The binding site on this protein, annotated as lipid-A-disaccharide synthase from an unclassified Candidatus Bathyarchaeota archaeon, mixes nonpolar side chains, exposed backbone and charges of both signs. A binder has to cover the greasy parts without stranding polar groups away from water.

Target sequence: MRVLIDILTPKQCRFFSALSKKLERRGFEVFKTARRFREVVELLGILGEEAYIVGRYGGATLEGKLDASLERMLELKKVFHRLKPDLVVSFSSPEASRIAFGLGTPHIAVNDSPHSEAVARLTIPLSRILFTPWIIPKAAWTRYGIAPSRIIKYRALDPAAWLKEFKPDPRVLTELGLDTGRPIAVFRLEESHASYILGMGGLVEEVAKKALERFDLQLVIMPRYDEQVNRVEKVFGDKALVLRKTVDAASLLYFASILVGGGGTMNIEAALLGVPVVSCYPGQTTYVERYLVEKGFIRRASNPDEALAHMEKLLEPGEKARFENAAKKTLRAMVNPAEFIAEKLGTIFS

Starting design, a 90-residue helical minibinder: GLTPEQRAAAERLMALMREYLADKDIDNTELWRQLKEAAMALIRALQGDDANDPEVDMLQVFKDDPDLREVYDLIMQVRAKYERDEAKRQ

Co-folded model of the target and the binder:
Amino acid sequence: MRVLIDILTPKQCRFFSALSKKLERRGFEVFKTARRFREVVELLGILGEEAYIVGRYGGATLEGKLDASLERMLELKKVFHRLKPDLVVSFSSPEASRIAFGLGTPHIAVNDSPHSEAVARLTIPLSRILFTPWIIPKAAWTRYGIAPSRIIKYRALDPAAWLKEFKPDPRVLTELGLDTGRPIAVFRLEESHASYILGMGGLVEEVAKKALERFDLQLVIMPRYDEQVNRVEKVFGDKALVLRKTVDAASLLYFASILVGGGGTMNIEAALLGVPVVSCYPGQTTYVERYLVEKGFIRRASNPDEALAHMEKLLEPGEKARFENAAKKTLRAMVNPAEFIAEKLGTIFS
Amino acid sequence: GLTPEQRAAAERLMALMREYLADKDIDNTELWRQLKEAAMALIRALQGDDANDPEVDMLQVFKDDPDLREVYDLIMQVRAKYERDEAKRQ
């Protein structure tokens, strides 16, 4: 059984590296395609994964993006003809879904983001099977036209695929010059693109400034956009470490006492690693974030005073250990979703 | 060239940026909100679903596109004014 996995984002690299290994152990022959995206290519190299790099960046315009997508579809079709996959797996890749559907190859979707409507509309109705975390109701997916019988839930959040076997690398601390004897606070700047281009700092940046005055911490600032690095370095000077390069974020988070940021995958990883999270995202929560808020791993804040109040409580002695213990129990109760998906595909298609 | 939607978004953002540059109130948070909304509308009109994609250098996009160069020039002035006003608030 020949499986093609299409990888579009850095987060997918870790999930699909784990899934590939589980599929290969079950006798599947696994091939990977990836979008030409600097961070994706770098992460695949770090993980020791080989992939056919397919497509190009389409630029900043809608027409350019559409052209690049069309070109990528044609290239994928050539790859499909050469490799002749029996099935295709993706995190709802519009190009892979469309080509698989057109060639009569089953597409298997993995997706935890029913709120991403444009991607869902282009992929979910074309999928033979959708794998999704148990906390997402089937109704969130059937509105896109997939039959409920094609939805298979797994009892895990997606980072469990790589966190259940995760081994932290303390060299990240040495490489960054961080002192293991003082609390490390990571601030993920989740500014909108609009805030960035106007040079108007967001809530997380303001909390970081005030945290420097209030707590004795090693502050690590993770900018969202490369272009903001110089401005942020000017703001914080030598009082915080502003990351300029991609790092082993999971290892950094493992050693952190707290994460302050917006929503997104980093919050989920931190929560499952036992790192207290203050989420400064003002918008609607995802199903996954809501679950983690309800489980007590994430505190939401809508202003700097609220965020700092959460930080003060979460940084009390013993809180790191309490969060670590709760996270271990929560992660232990999850299946490995890579193992689960590989087992199901082996039962269905082998 | 710009679509009618993109041009309208660009003109609205530029009008707000000119208003901000003339504004003497260094704490006009409502105008900051309006600026962010108008900027985001233009970015969405240009990029669609990728509007917050961190791999896209929107400043370079504005700088390199002749139809958006005036937007870029005004953005640089807005950034400089905001920085000066922030220093005064400190």
């Amino acid at each position: 059984m020949r499986v093609l996995i299409d990888i579009l984002t850095p987060k997918q690299c870790r999930f699909f590296s784990a899934l590939s290994k589980k599929l290969e152990r079950r006798g599947f022959e696994v091939f990977k395609t990836a979008r030409r995206f600097r961070e994706v290519v770098e992460l695949l190299g770090i993980l020791g994964e080989e992939a056919y790099i397919v497509g190009r960046y389409g630029g900043a315009t809608l027409e350019g993006k559409l052209d690049a997508s069309l070109e990528r579809m044609l290239e994928l079709k050539k790859v499909f003809h050469r490799l002749k996959p029996d099935l295709v797996v993706s995190f709802s890749s519009p190009e892979a879904s469309r080509i698989a559907f057109g060639l009569g190859t089953p597409h298997i979707a993995v997706n935890d983001s029913p709120h991403s409507e444009a991607v869902a509309r282009l992929t979910i109705p074309l999928s033979r099977i959708l794998f999704t975390p148990w906390i997402i109701p089937k109704a969130a997916w059937t509105r896109y036209g997939i039959a409920p019988s094609r939805i298979i839930k797994y009892r895990a959040l997606d980072p469990a695929a790589w966190l259940k076997e995760f081994k932290p690398d303390p060299r990240v601390l040495t490489e960054l010059g961080l002192d293991t004897g003082r609390p490390i606070a990571v601030f993920r700047l989740e500014e909108s693109h609009a805030s960035y281009i106007l040079g108007m700092g967001g809530l997380v940046e303001e909390v970081a400034k005030k945290a420097l005055e209030r707590f004795d911490l090693q502050l690590v600032i993770m900018p969202r956009y490369d272009e903001q690095v110089n401005r942020v370095e000017k703001v914080f000077g030598d009082k915080a470490l502003v990351l300029r390069k991609t790092v082993d974020a999971a290892s950094l988070l493992y050693f952190a006492s707290i994460l302050v940021g917006g929503g997104g995958t980093m919050n989920i990883e931190a929560a499952l690693l036992g790192v207290p999270v203050v989420s400064c995202y003002p918008g609607q929560t995802t199903y996954v974030e809501r679950y983690l808020v309800e489980k007590g791993f994430i505190r939401r804040a809508s202003n700097p005073d609220e965020a700092l109040a959460h930080m003060e409580k979460l940084l009390e002695p013993g809180e790191k250990a309490r969060f670590e213990n709760a996270a271990k129990k929560t992660l232990r109760a999850m299946v490995n979703p890579a193992e689960f998906i590989a087992e199901k595909l082996g039962t269905i298609f082998s | 060239g710009l679509t009618p939607e993109q041009r309208a978004a660009a003109e609205r953002l530029m009008a707000l940026m000119r208003e901000y540059l003339a504004d003497k109130d260094i704490d006009n948070t409502e105008l900051w909100r309006q600026l962010k909304e108008a900027a985001m509308a233009l970015i969405r009109a240009l990029q669609g679903d990728d509007a917050n994609d961190p791999e896209v250098d929107m400043l370079q996009v504005f700088k390199d596109d002749p139809d958006l160069r005036e937007v870029y020039d005004l953005i640089m002035q807005v950034r400089a004014k905001y920085e000066r006003d922030e220093a005064k608030r400190q």

All structures and binding effects here are model predictions, and experiments might show something different. Each mutant is made from the running best and compared with it, and every replacement is in the binder.

## Mutant 1: positions 47 and 53

Tryptophan in place of Gln47, with tyrosine in place of Asp53, is computed to be neutral. On helix 2, Trp47 keeps the hydrogen bonds to target Ala60 and Lys65 and adds packing against the lysine. In the following loop, Tyr53 rests on target His193, which the aspartate only grazed. Binder Ala51 and Asn52 lose their hydrogen bonds to that histidine, so gains and losses may cancel. Neither replacement is kept.

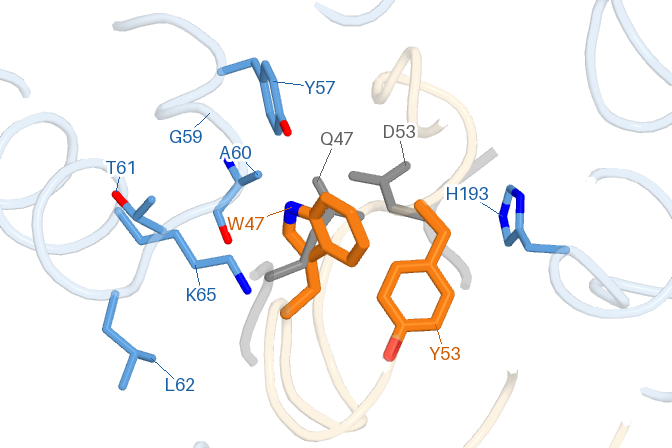
Tryptophan in place of Gln47 and tyrosine in place of Asp53 near target Ala60, Lys65 and His193, with old side chains gray, new ones orange and target residues blue. Throughout, dashed lines are the polar contacts of just the one model drawn; only those that persist from model to model count as bonds in the text.

## Mutant 2: position 83

Glutamine in place of Glu83 makes no appreciable computed difference. This helix 4 position gives up its salt bridge to target Lys234 and finds no lasting partner. The bridge seems dispensable, although a new hydrogen bond from binder Asp49 to the backbone of target Ala118 may compensate.

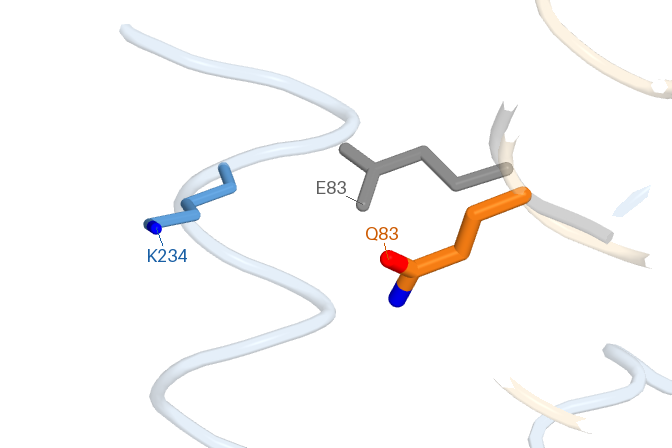
Glutamine in place of Glu83, beside target Lys234.

## Mutant 3: positions 47 and 86

Asparagine in place of Gln47 and lysine in place of Glu86 are together computed to be unfavorable. Asn47 reproduces the glutamine's contacts, whereas position 86 trades a salt bridge with target Lys209 for a positive charge beside it. Repulsion is the likelier cause, though neither replacement is tested alone.

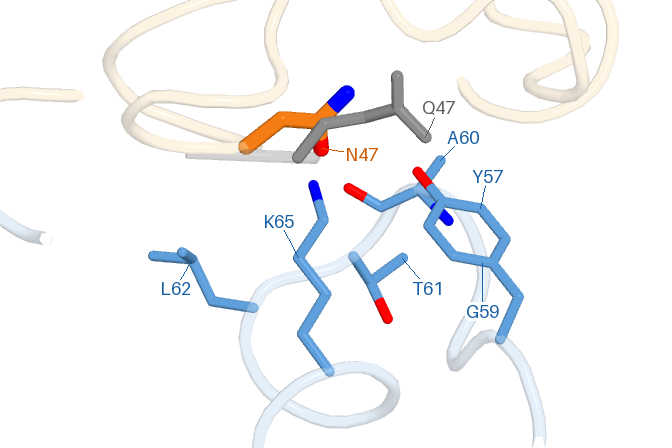
Asparagine in place of Gln47, near target Ala60 and Lys65.

## Mutant 4: positions 39 and 55

With aspartate in place of Ala39 and isoleucine in place of Glu55, the result is computed to be strongly unfavorable. Ala39, on helix 2, sits against target Ala194 and Leu198, while Glu55 in the loop lies on target Phe37. The mutant cannot be placed reliably, so its contacts are unknown. Forcing a carboxylate into the alanine's nonpolar surroundings is a plausible cost, but the isoleucine may contribute.

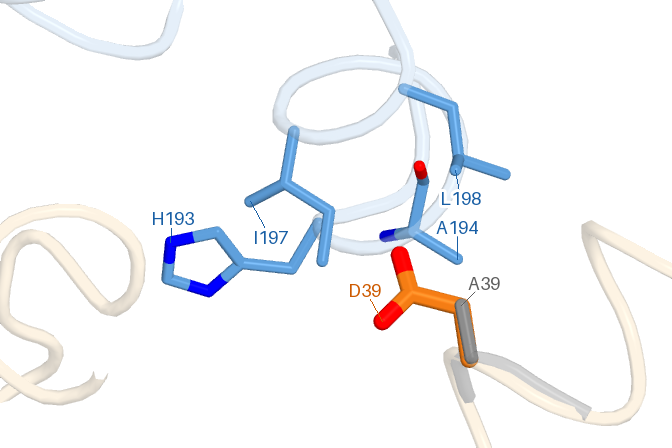
Aspartate in place of Ala39, overlaid on the earlier design's pose near target Ala194 and Leu198.

## Mutant 5: positions 32 and 82

Methionine in place of both Trp32 and Tyr82 is computed to be about neutral. The rings, on helices 2 and 4, both touch target Met200, and so do the methionines. Hydrophobic contact there apparently need not be aromatic. The starting design remains the running best.

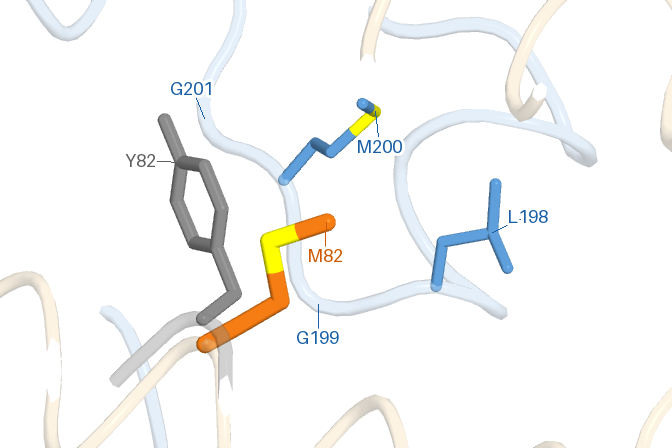
Methionine in place of Tyr82, beside target Leu198 through Gly201.

## Mutant 6: position 79

Phenylalanine in place of Arg79 is computed to be highly unfavorable. From helix 4, the arginine hydrogen-bonds to the backbone of target Tyr196 and Ile197 and leans on target Leu198, at the end of a short helix. Free carbonyls at a helix end welcome a positively charged donor. A phenyl ring offers neither charge nor donor, which may explain why no dependable binding arrangement emerges.

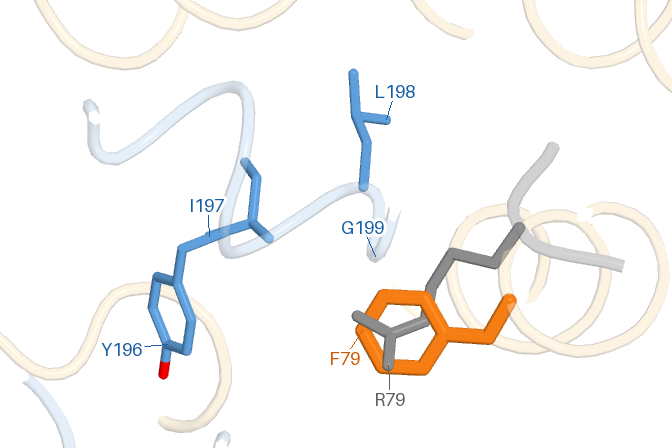
Phenylalanine in place of Arg79, near target Tyr196, Ile197 and Leu198.

## Mutant 7: position 75

The computed effect of valine in place of Ile75 is negligible. The shorter side chain on helix 4 only brushes target Ile197, where isoleucine makes fuller contact, suggesting that the extra carbon matters little. Isoleucine stays.

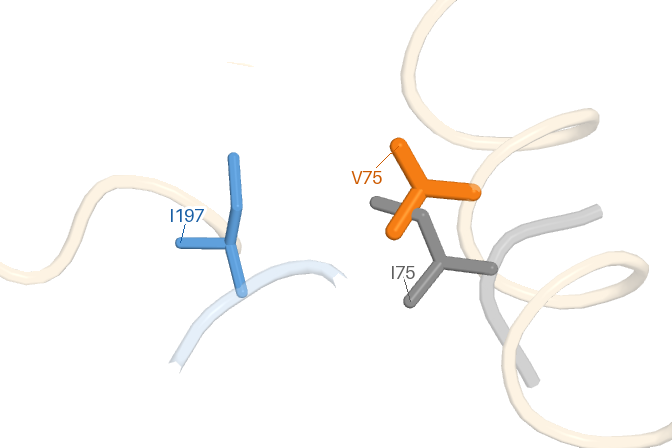
Valine in place of Ile75, beside target Ile197.

## Mutant 8: positions 49 and 79

Combining leucine in place of Asp49 with aspartate in place of Arg79 is computed to be very unfavorable. Asp49, in the loop, has only a glancing contact with target Ala118, and the mutant yields no trustworthy complex. Aspartate cannot donate the arginine's hydrogen bonds to the target backbone. Their loss would also fit mutant 6, although a cost from Leu49 is not excluded.

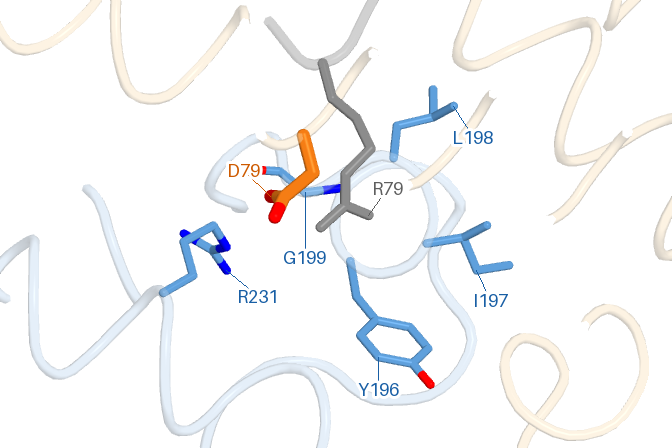
Aspartate in place of Arg79, with target Tyr196, Ile197 and Arg231.

## Mutant 9: position 61

Glutamate in place of Val61 is computed to be favorable, and this mutant becomes the running best. Both side chains reach from helix 3 to target Ala60, so the local contact does not explain the gain. Elsewhere, binder Lys36, Gln47 and Asn52 gain packing against target Ser195, Lys65 and Glu191, respectively, while other contacts lapse, including binder Ile43 with target Ile197. The benefit may come from this wider adjustment.

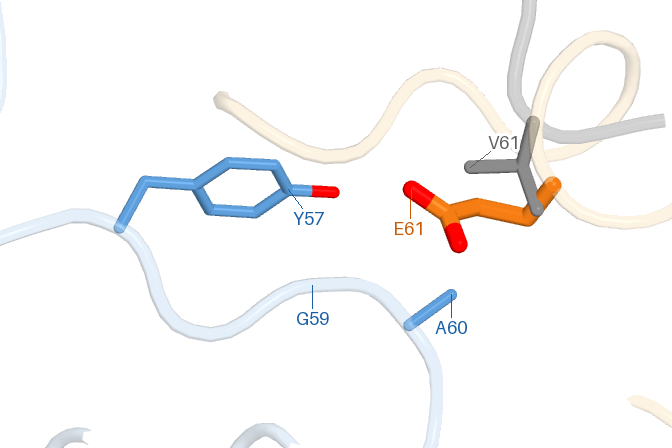
Glutamate in place of Val61, near target Tyr57, Gly59 and Ala60.

## Mutant 10: positions 47 and 55

Methionine in place of Gln47, paired with aspartate in place of Glu55, is computed to be strongly unfavorable. Met47 still touches target Ala60 but shifts its other packing from target Lys65 to His193. In the running best, Glu55 lies against target Phe37 and Tyr57 and hydrogen-bonds to the backbone of target Arg38. Asp55 retains only the Phe37 contact and sits near the like charge of target Glu39. Shorter reach and repulsion could account for the loss, but the two replacements are not separated.

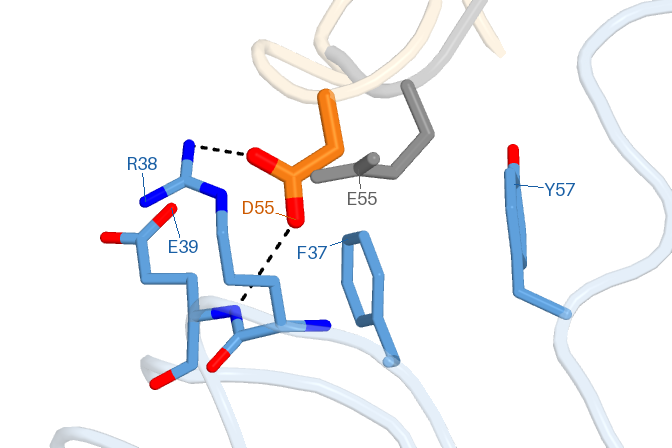
Aspartate in place of Glu55, among target Phe37, Arg38, Glu39 and Tyr57.

## Mutant 11: positions 36 and 54

Arginine in place of Lys36 plus lysine in place of Pro54 is computed to be unfavorable. On helix 2, Arg36 gains a salt bridge to target Glu206 but leaves target Met200. In the loop, Lys54 pairs with target Glu39, but approaches target Arg188 and loses the proline's contact with target Phe37. Lost packing, repulsion and a looser loop may outweigh the new salt bridges.

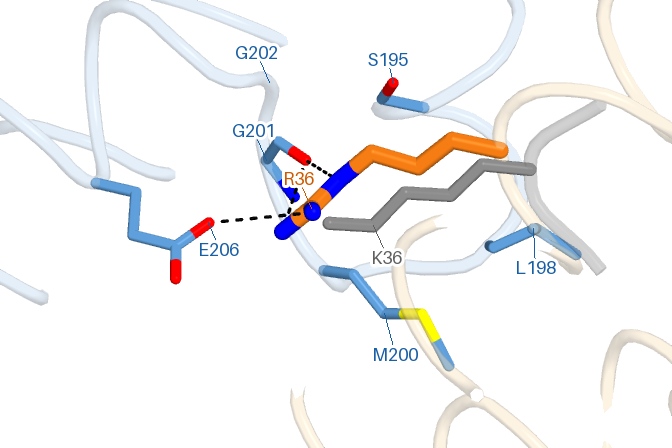
Arginine in place of Lys36, near target Ser195, Met200 and Glu206.

## Mutant 12: position 46

Phenylalanine in place of Leu46 is computed to be unfavorable. This helix 2 residue keeps its main-chain hydrogen bond to the backbone of target Leu62, so its own contacts offer no explanation. The ring may act indirectly, since binder Asp53 loses a hydrogen bond to target His193 and binder Leu59 leaves target Ile197, even as other contacts form.

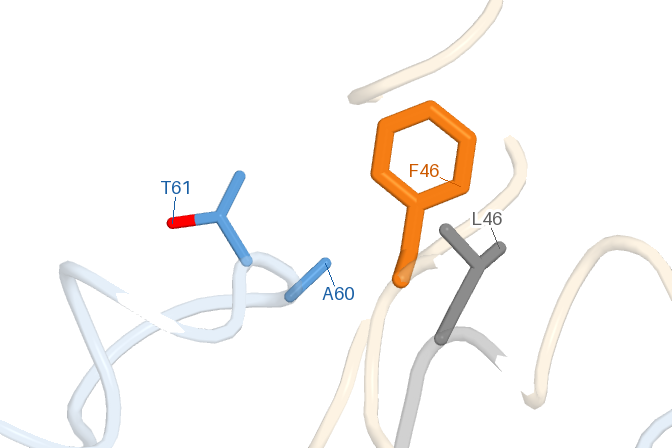
Phenylalanine in place of Leu46, beside target Ala60 and Thr61.

## Mutant 13: positions 36 and 51

Together, methionine in place of Lys36 and proline in place of Ala51 are computed to be strongly favorable, and both join Glu61 in the running best. Met36 gives up the lysine's hydrogen bond to target Gly201, keeps target Ser195 and Met200, and adds target Ala194 and Leu198. An uncharged, flexible chain plausibly suits this largely nonpolar patch.

Where Ala51 only skimmed target His193, Pro51 settles against target Ser116 and Val119, and may also stiffen the loop. Binder Trp32 gains contact with target Gly202 and Leu203, and binder Met40 with target Pro282. The credit belongs to the pair.

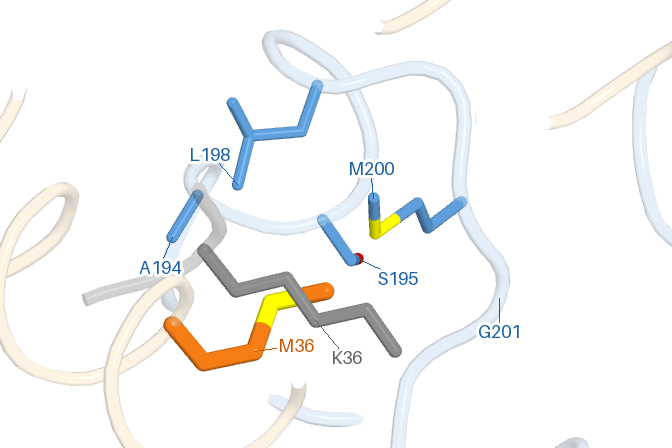
Methionine in place of Lys36, among target Ala194, Ser195, Leu198 and Met200.

## Mutant 14: positions 36 and 51

Lysine in place of Met36, with aspartate in place of Pro51, is computed to be highly unfavorable. Of the methionine's partners, Lys36 keeps only target Met200. Asp51 exchanges target Ser116 and Val119 for target Thr9 and lies near the negative charge of target Glu191. Binder Trp32 also loses its recently gained contacts. This supports nonpolar residues at these positions without showing which matters more.

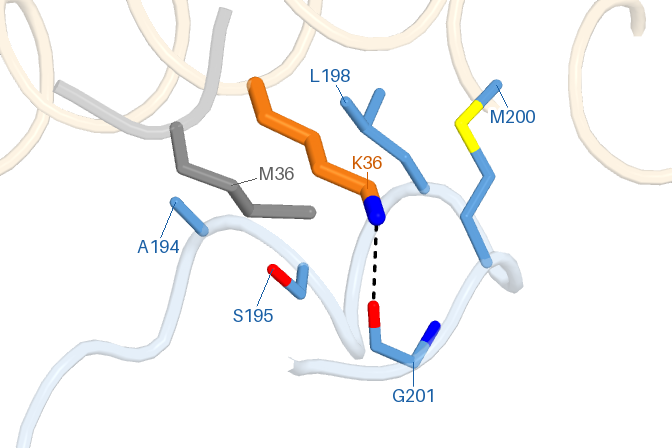
Lysine in place of Met36, near target Ala194, Leu198 and Met200.

## The resulting design

The overall best is mutant 13, carrying Met36, Pro51 and Glu61. Its predicted binding is far better than that of the starting design, and its interface is modelled with confidence.

Final sequence: GLTPEQRAAAERLMALMREYLADKDIDNTELWRQLMEAAMALIRALQGDDPNDPEVDMLQEFKDDPDLREVYDLIMQVRAKYERDEAKRQ

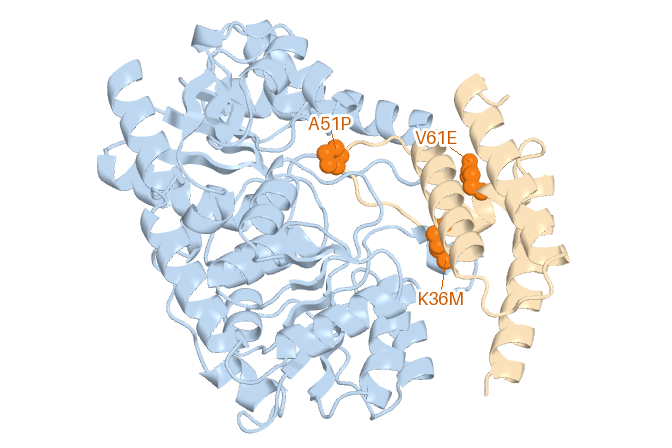
The whole final complex, with the target pale blue, the binder pale orange and side chains that differ from the start as orange spheres.

The predictions favor a nonpolar binder face over target His193 through Leu203, supplied here by Trp32, Met36, Ala39, Ile43, Phe62, Ile75 and Tyr82. Beside it, they favor arginine at binder position 79 to bond with the target backbone. In the binder's loop they favor Pro51 against target Ser116 and Val119, with Pro54 and Glu55 retained, though the evidence for these, as for Met36 and Ala39, comes from paired replacements. Glutamate at binder position 61 is favored on its own, for unclear reasons.

In the starting design, positions 32 and 82 tolerate methionine, 75 valine and 83 glutamine. The predictions argue against removing Arg79 or putting phenylalanine at 46 and, less directly, against charge at 36, 39 or 51 and lysine at 86. On this target they favor preserving close nonpolar packing and the arginine's hydrogen bonds over adding salt bridges.